# Designing a minibinder for TsaE

The target is the tRNA threonylcarbamoyladenosine biosynthesis protein TsaE, from the Bacteroidota/Chlorobiota group.

Target sequence: MKLGKFTTKNQKETYDLGFRFADELKPGNVVALFGDLGAGKTEFIKGICAYFKVDELVNSPTFTIMNQYIGELDENEIPILHIDLYRIKKSSELKEIGFDEIIFSNDSIKLVEWADKAFGVLPPDTYSINISFKKNNENERIITID

Starting binder: MPREFESEEEVRELAREMKERFLENYGSYPGAEEFVAYMYRKVEAGERSLRELALALIRYLKLMRRLRR

In silico complex, binder last:
């Protein structure tokens, strides 16, 4: 998939973009998601999870900080760690949950919402997904994938 | 939303902590200290957001990884 800037017209298109993007992902990869509340970060993640045939209900783990799903690619199980840093206020809180060990793991795909709170510890090959509202259109999003 | 629940002081402290963590992890990369100090000063001055800092650091890391190949 060619990375870059995309415009989506609704939640379904954001979901479908996440599904298409997921083809780039391998165990060990990190996806850092940025965007204000309601921008579509979790919808994009649902698309990724669908690509990997996740059967679990995918919701943002805002209160639990992390959910783990079991994905599948080419008959192999792939752990997918869905992390939401919205409630994180200090670097020490990241250390308490073992974030550094998790984020540098080679076994899993990590999907990090509110990655604004973790920029100092993200691996060098982290994908960034920035989702913003398009001016003068409540349903449209601009999604930059780098 | 981080901005909605964070004061300017909270933003500065988190940026400082993450700058320190970034240098701990990647301070050996060429120009890392100068780059992050520049970006941190912009956040401290209110000219850049935490999101802008985070995105810039990710781009910097990707560039430096390519140059090390």
């Amino acid at each position: 998939m060619k990375l870059g800037k995309f415009t989506t017209k609704n939640q379904k298109e954001t979901y479908d973009l996440g599904f298409r993007f997921a083809d780039e992902l391998k165990p060990g990869n990190v996806v850092a998601l940025f965007g204000d509340l309601g921008a579509g970060k979790t919808e994009f993640i649902k698309g990724i999870c669908a690509y990997f045939k996740v059967d679990e209900l995918v919701n943002s783990p805002t209160f639990t900080i992390m959910n783990q799903y079991i994905g599948e690619l080419d008959e192999n199980e792939i752990p997918i760690l869905h992390i939401d840093l919205y409630r994180i206020k200090k670097s020490s809180e990241l250390k308490e949950i073992g974030f550094d060990e998790i984020i540098f793991s080679n076994d899993s795909i990590k999907l990090v919402e509110w990655a604004d709170k973790a920029f100092g510890v993200l691996p060098p090959d982290t994908y960034s997904i920035n989702i913003s509202f398009k001016k003068n259109n409540e349903n449209e999003r601009i999604i930059t994938i780098d | 939303m981080p901005r909605e629940f964070e004061s300017e002081e909270e933003v500065r402290e988190l940026a400082r902590e993450m700058k320190e963590r970034f240098l701990e992890n990647y301070g050996s990369y060429p120009g890392a200290e100068e780059f992050v100090a520049y970006m941190y000063r912009k956040v401290e001055a209110g000219e850049r957001s935490l999101r802008e800092l985070a995105l810039a650091l990710i781009r910097y890391l990707k560039l430096m990884r390519r140059l090390r190949r």

Every structure here is computed, and every verdict on binding is a prediction rather than a measurement.

## 1. What do N25T, A54V, L55Y and L57M do together?

Prediction: Affinity falls relative to the starting design. Originally, binder N25 hydrogen-bonds to the target's G120 backbone, while A54, L55 and L57 on helix 3 cover the target's F34 and F119. Bulkier side chains may crowd this aromatic patch, but the mutant has no reliable pose, and no single mutation can be blamed.

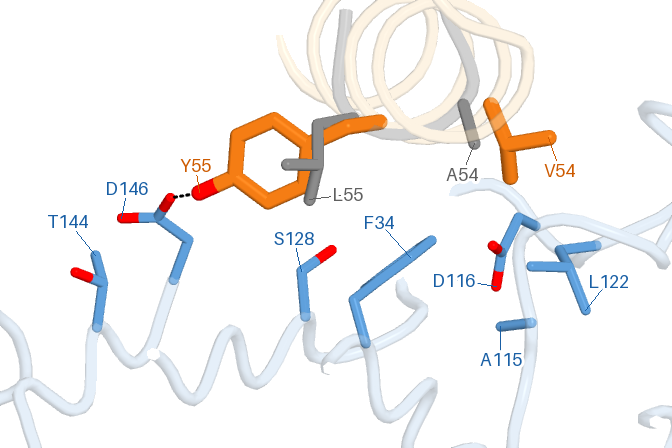
A54V and L55Y near target F34, D116 and L122, with old side chains gray, new ones orange and target residues blue. Only one of the repeated predictions is pictured each time, with dashes for its possible hydrogen bonds; a bond that most other predictions lack is treated as absent in the text.

## 2. How does L61Y fare?

Prediction: This mutant binds worse. L61, on binder helix 3, rests against the target's P124. Tyrosine can stack on proline, but may be too long here; its placement is uncertain.

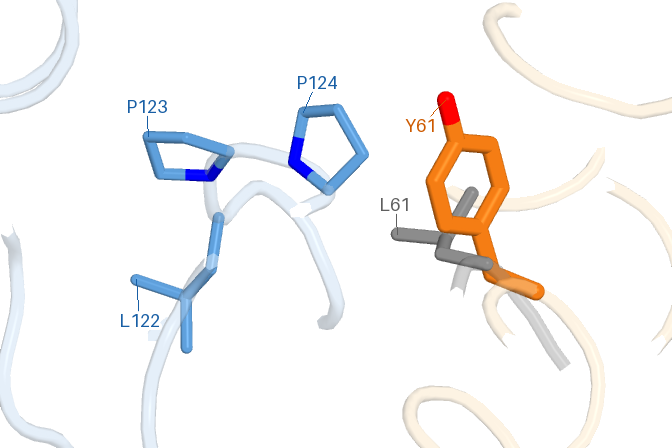
L61Y beside target L122, P123 and P124.

## 3. What happens when R51E reverses a charge?

Prediction: Binding is weaker. From helix 3, binder R51 forms salt bridges with the target's D36 and D116 and touches its F34 and G35. No dependable pose emerges, but glutamate would probably be repelled by both aspartates.

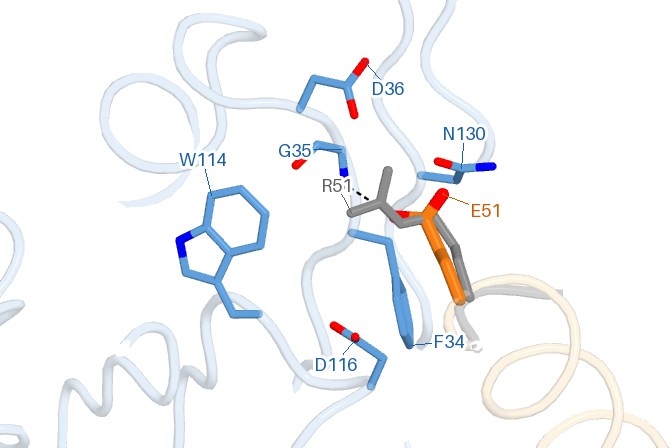
R51E near target F34, D36 and D116.

## 4. What comes of E17I, R21E, Y29I and L55A?

Prediction: The combination is severely damaging. On binder helix 1, E17 and R21 both hydrogen-bond to the target's S91, and R21 pairs with its D100. Binder L55 meets target F34, while loop residue Y29 only grazes target P124. Lost hydrogen bonds, charge repulsion and reduced packing could all contribute, though the mutant cannot be placed reliably.

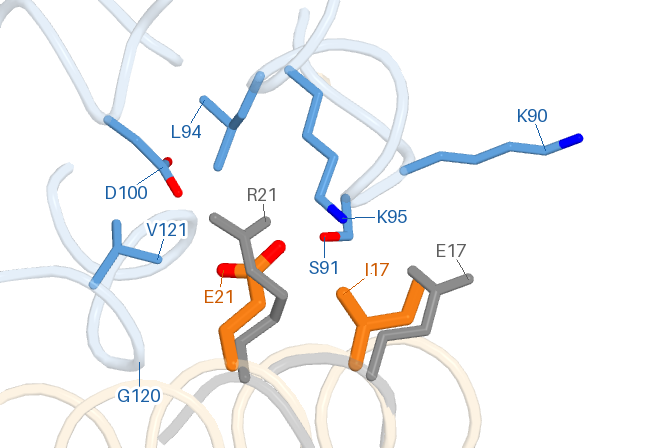
R21E and E17I, laid onto the earlier pose, near target S91, K95 and D100.

## 5. What is the effect of R21N alone?

Prediction: Affinity falls. Binder R21 reaches the target's D100 and lies along its K95, G120 and V121. The new pose is uncertain, but short, neutral asparagine cannot form the salt bridge, which presumably outweighs any relief from the like charge of K95.

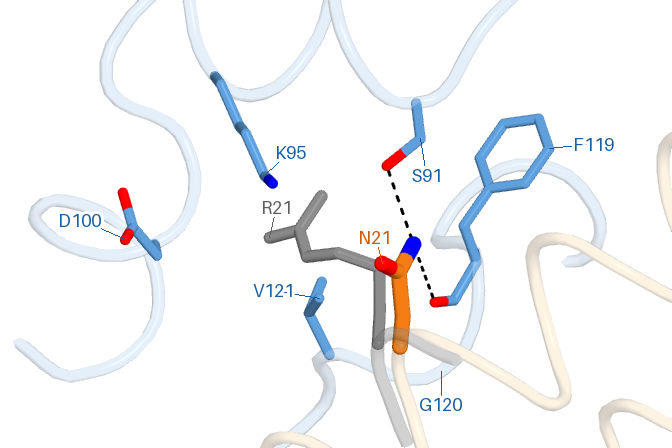
R21N near target S91, K95 and D100.

## 6. How do M18I, K19L, R21Y and L63M perform?

Prediction: They reduce affinity. M18, on binder helix 1, nestles against the target's S91, K117, A118 and F119. Binder K19 brushes that F119, and L63 has no lasting contact. Tyrosine at 21 gives up the charge pairing, and branched isoleucine may fit poorly at 18, but the effects cannot be separated and the binding mode is unresolved.

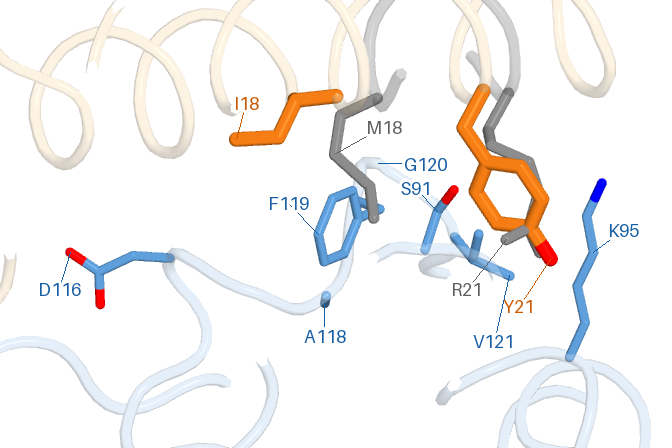
R21Y and M18I near target S91, K95, A118 and F119.

## 7. What follows from Y26G?

Prediction: Binding is much weaker. Y26, on binder helix 1, hydrogen-bonds to the target's L122 backbone and leans on its P124. Glycine offers neither side-chain interaction and may also loosen the helix. No convincing pose is found.

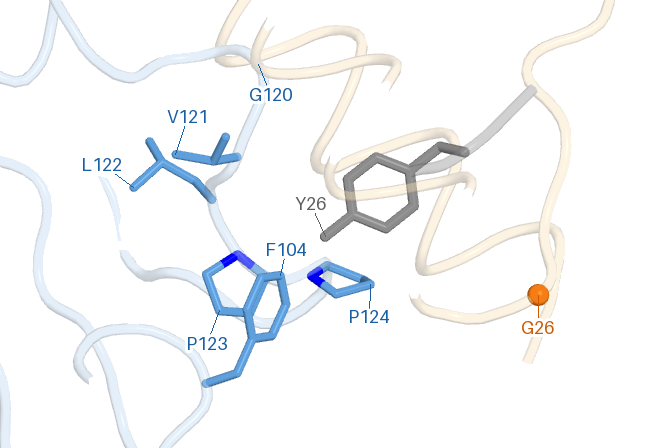
Y26G, laid onto the earlier pose, beside target V121, L122 and P124.

## 8. What does M18E change?

Prediction: Affinity rises sharply, and this mutant becomes the best design so far. Where methionine only made packing contacts, binder E18 hydrogen-bonds to the target's S91 and G120 backbone while still lying against its A118 and F119. This site apparently rewards a long side chain with hydrogen-bond acceptors at its tip.

Binder Y26 also gains a hydrogen bond to the target's V121 backbone and packs against its V121 and L122. A few contacts disappear, including the salt bridge from binder R51 to target D116.

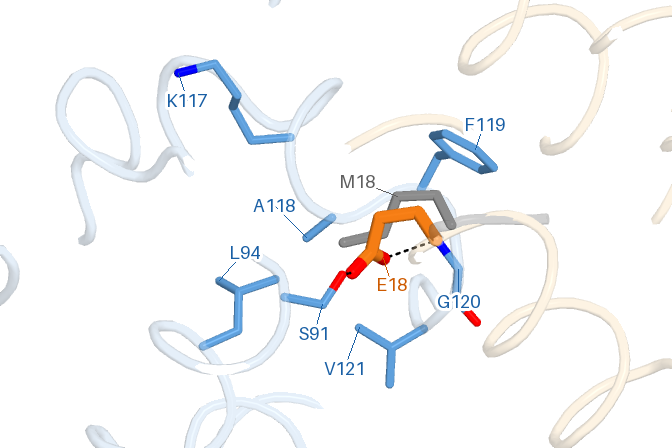
M18E among target S91, A118, F119 and G120.

## 9. What happens with F5P, L14F, E18N and R21Y?

Prediction: The mutant binds far worse than the M18E design. Binder F5, in the opening loop, skims the target's K89, and L14 on helix 1 meets its K90 and K117. Asparagine may be too short for E18's hydrogen bonds, and tyrosine cannot replace R21's salt bridge. With several mutations and no trustworthy pose, the cause stays open.

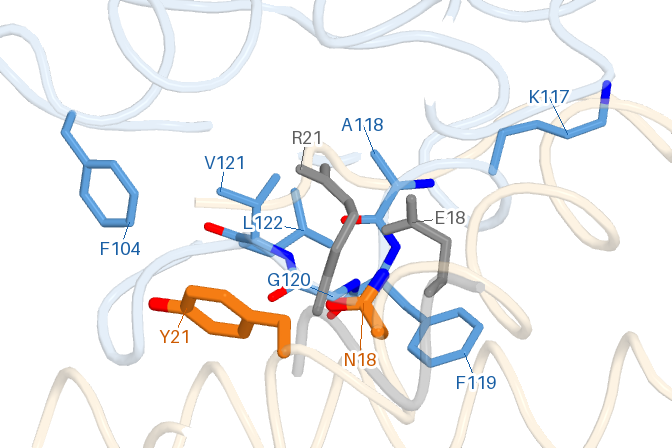
E18N and R21Y, laid onto the earlier pose, near target A118, F119 and G120.

## 10. How does Y26F fare?

Prediction: Affinity drops steeply. Binder Y26 hydrogen-bonds to the backbone of target V121 and L122. Phenylalanine keeps the ring and lacks only the hydroxyl. Although its pose is uncertain, this result and Y26G together suggest that the hydroxyl is important.

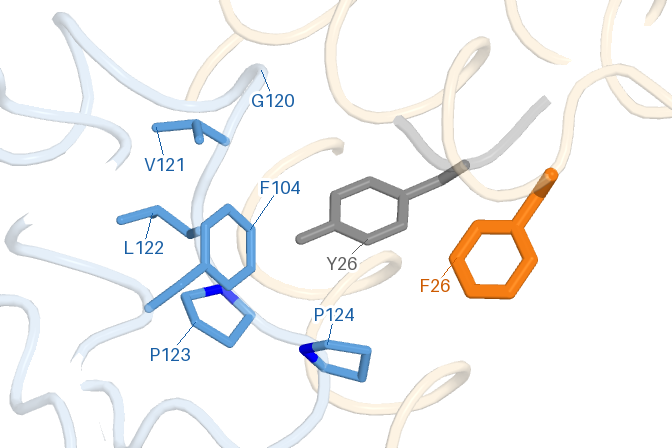
Y26F, laid onto the earlier pose, beside target V121, L122 and P124.

## 11. What do E18V, R21Y, Y26F and L53G do together?

Prediction: They greatly reduce affinity. The mutations strip polar groups from three helix 1 contacts and remove the helix 3 leucine that touches the target's F119. No reliable arrangement results. Y26F is very damaging alone, so the cost of the others is unknown.

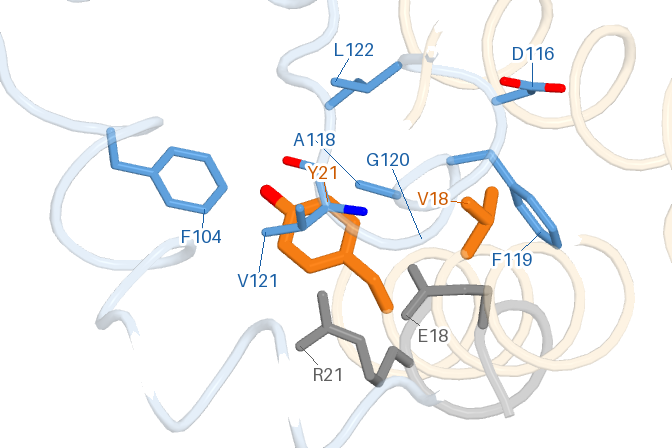
E18V and R21Y, laid onto the earlier pose, near target A118, F119 and G120.

## 12. What comes of E4Y, F5A, R21Y and L55P?

Prediction: Binding is far weaker. Binder E4 and F5 lightly touch the target's Y86 and K89, respectively, while L55 sits against its F34 and N130. Proline could distort helix 3, and R21's salt bridge is sacrificed again, but neither explanation is isolated and the pose is unsettled.

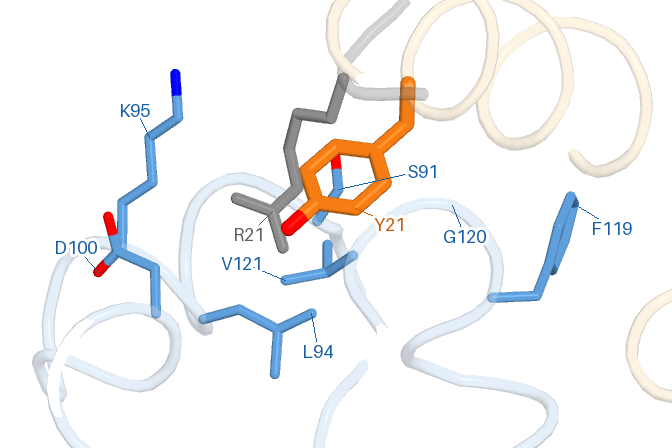
R21Y near target S91, K95 and D100.

## 13. What is the effect of Y40R?

Prediction: The mutation is highly damaging. Y40, on binder helix 2, makes no steady target contact, and the mutant lacks a credible pose. Contacts do not explain the result; the tyrosine may support the binder's fold.

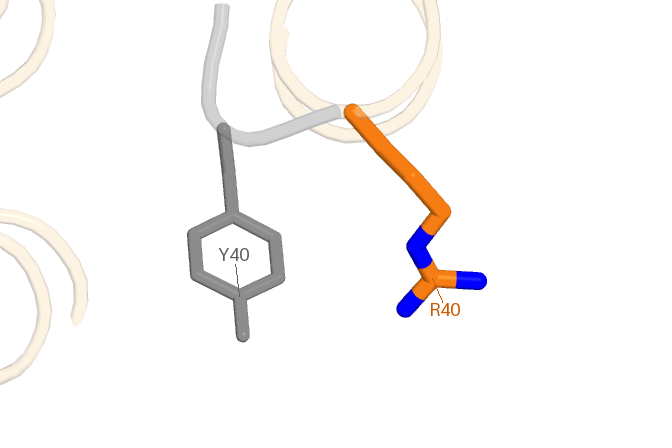
Y40R, laid onto the earlier pose, with no target residue close enough to draw.

## 14. How does E4Q perform?

Prediction: It binds much worse. In the binder's opening loop, E4 only grazes the target's Y86, whereas Q4 makes a backbone hydrogen bond to it. That added contact does not explain the decline, though the lost negative charge might matter.

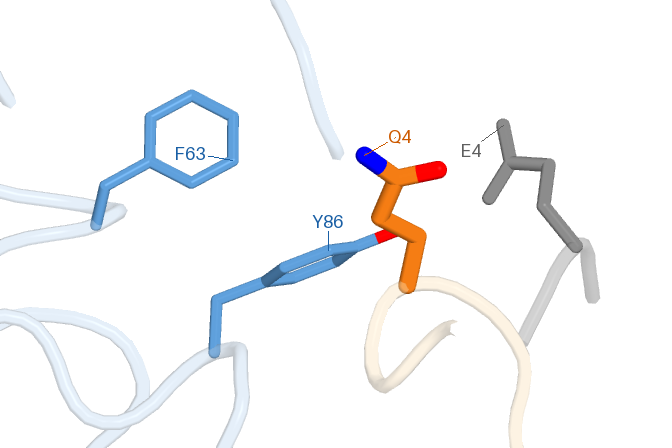
E4Q near target F63 and Y86, with the old binder laid onto the new pose.

## 15. What follows from R21A?

Prediction: Affinity falls sharply. Binder A21 touches the target's G120, but the salt bridge to its D100 is gone. Binder Y26 also loses its V121 contacts and its packing on L122. Binder R51 regains target D116 and A54 packs on target F119, apparently without compensating. Like R21N, this points to a need for a long, positive side chain.

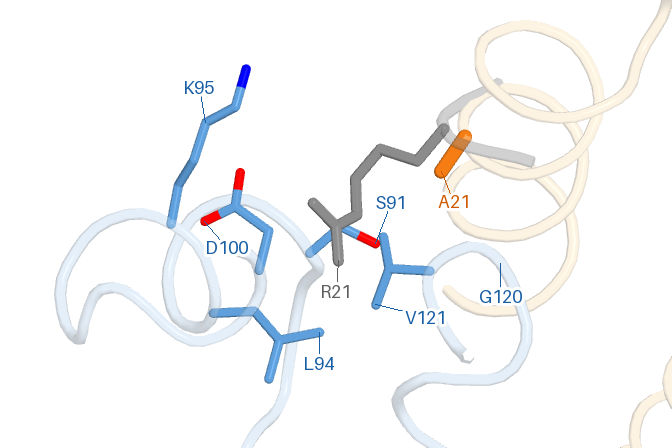
R21A near target K95, D100 and G120.

## 16. What does A15F change?

Prediction: Binding weakens greatly. A15, on binder helix 1, makes only glancing contact with the target's F119. A large ring might collide with that residue or with the binder's own helices, but there is no firm pose to confirm either.

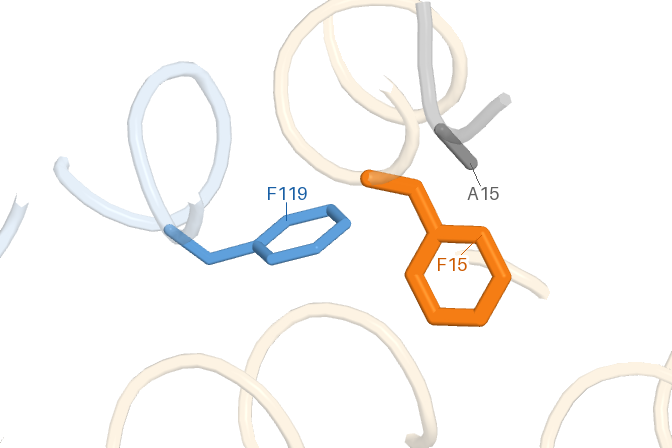
A15F, laid onto the earlier pose, beside target F119.

## 17. What happens with V11P, M39H, L63E and M64A?

Prediction: Affinity rises, and this mutant replaces M18E alone as the best design so far. The mutations span all three binder helices, yet none steadily touches the target before or after. Elsewhere, binder M1 gains packing on the target's T62 and Y86, and P2 on its F63, while Y26 loses the extra contacts it gained with M18E. The benefit is probably indirect, perhaps through repositioning of the opening loop, and cannot be assigned to one mutation.

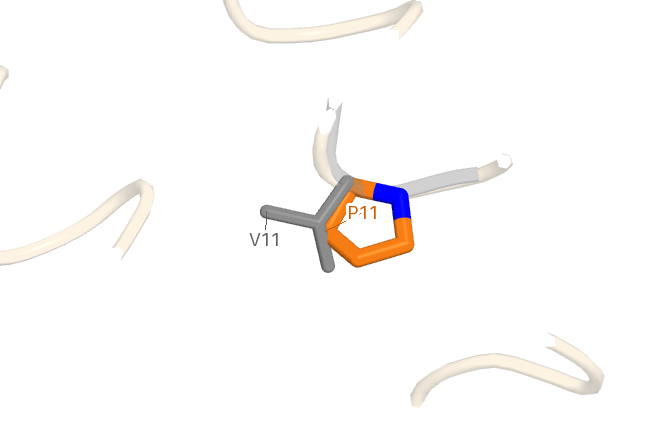
V11P, with no target residue close enough to draw.

## The resulting design

The best design overall carries V11P, M18E, M39H, L63E and M64A. It has a confidently modelled interface and is predicted to bind far better than the start.

Final binder: MPREFESEEEPRELAREEKERFLENYGSYPGAEEFVAYHYRKVEAGERSLRELALALIRYLKEARRLRR

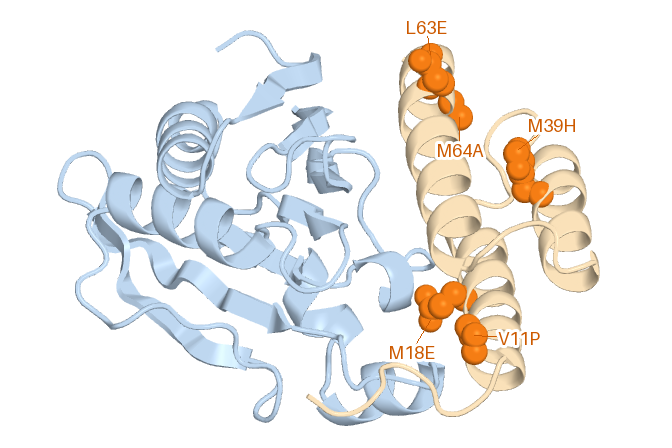
The final complex, with the target pale blue, the binder pale orange and side chains that differ from the start as orange spheres.

## What does this target want from a binder?

The predictions favor precise polar contacts from binder helix 1. Glutamate at 18 reaches the target's S91 and G120 backbone, arginine at 21 pairs with its D100, and tyrosine at 26 hydrogen-bonds to its L122 backbone.

On helix 3, they favor arginine at 51 facing the target's D36, and leucine at 61 against its P124. Aliphatic binder residues L53, A54, L55, L57 and I58 cover the target's F34 and F119, although none is tested alone. Glutamate is preferred to glutamine at binder position 4, where it forms a salt bridge with target K117 in the final model.

The predictions argue against removing the hydroxyl at binder position 26, losing the positive charge at 21 or reversing it at 51, and placing large rings at 15 or 61. Positions without target contacts also deserve care, since replacing binder Y40 with arginine is expected to reduce affinity greatly.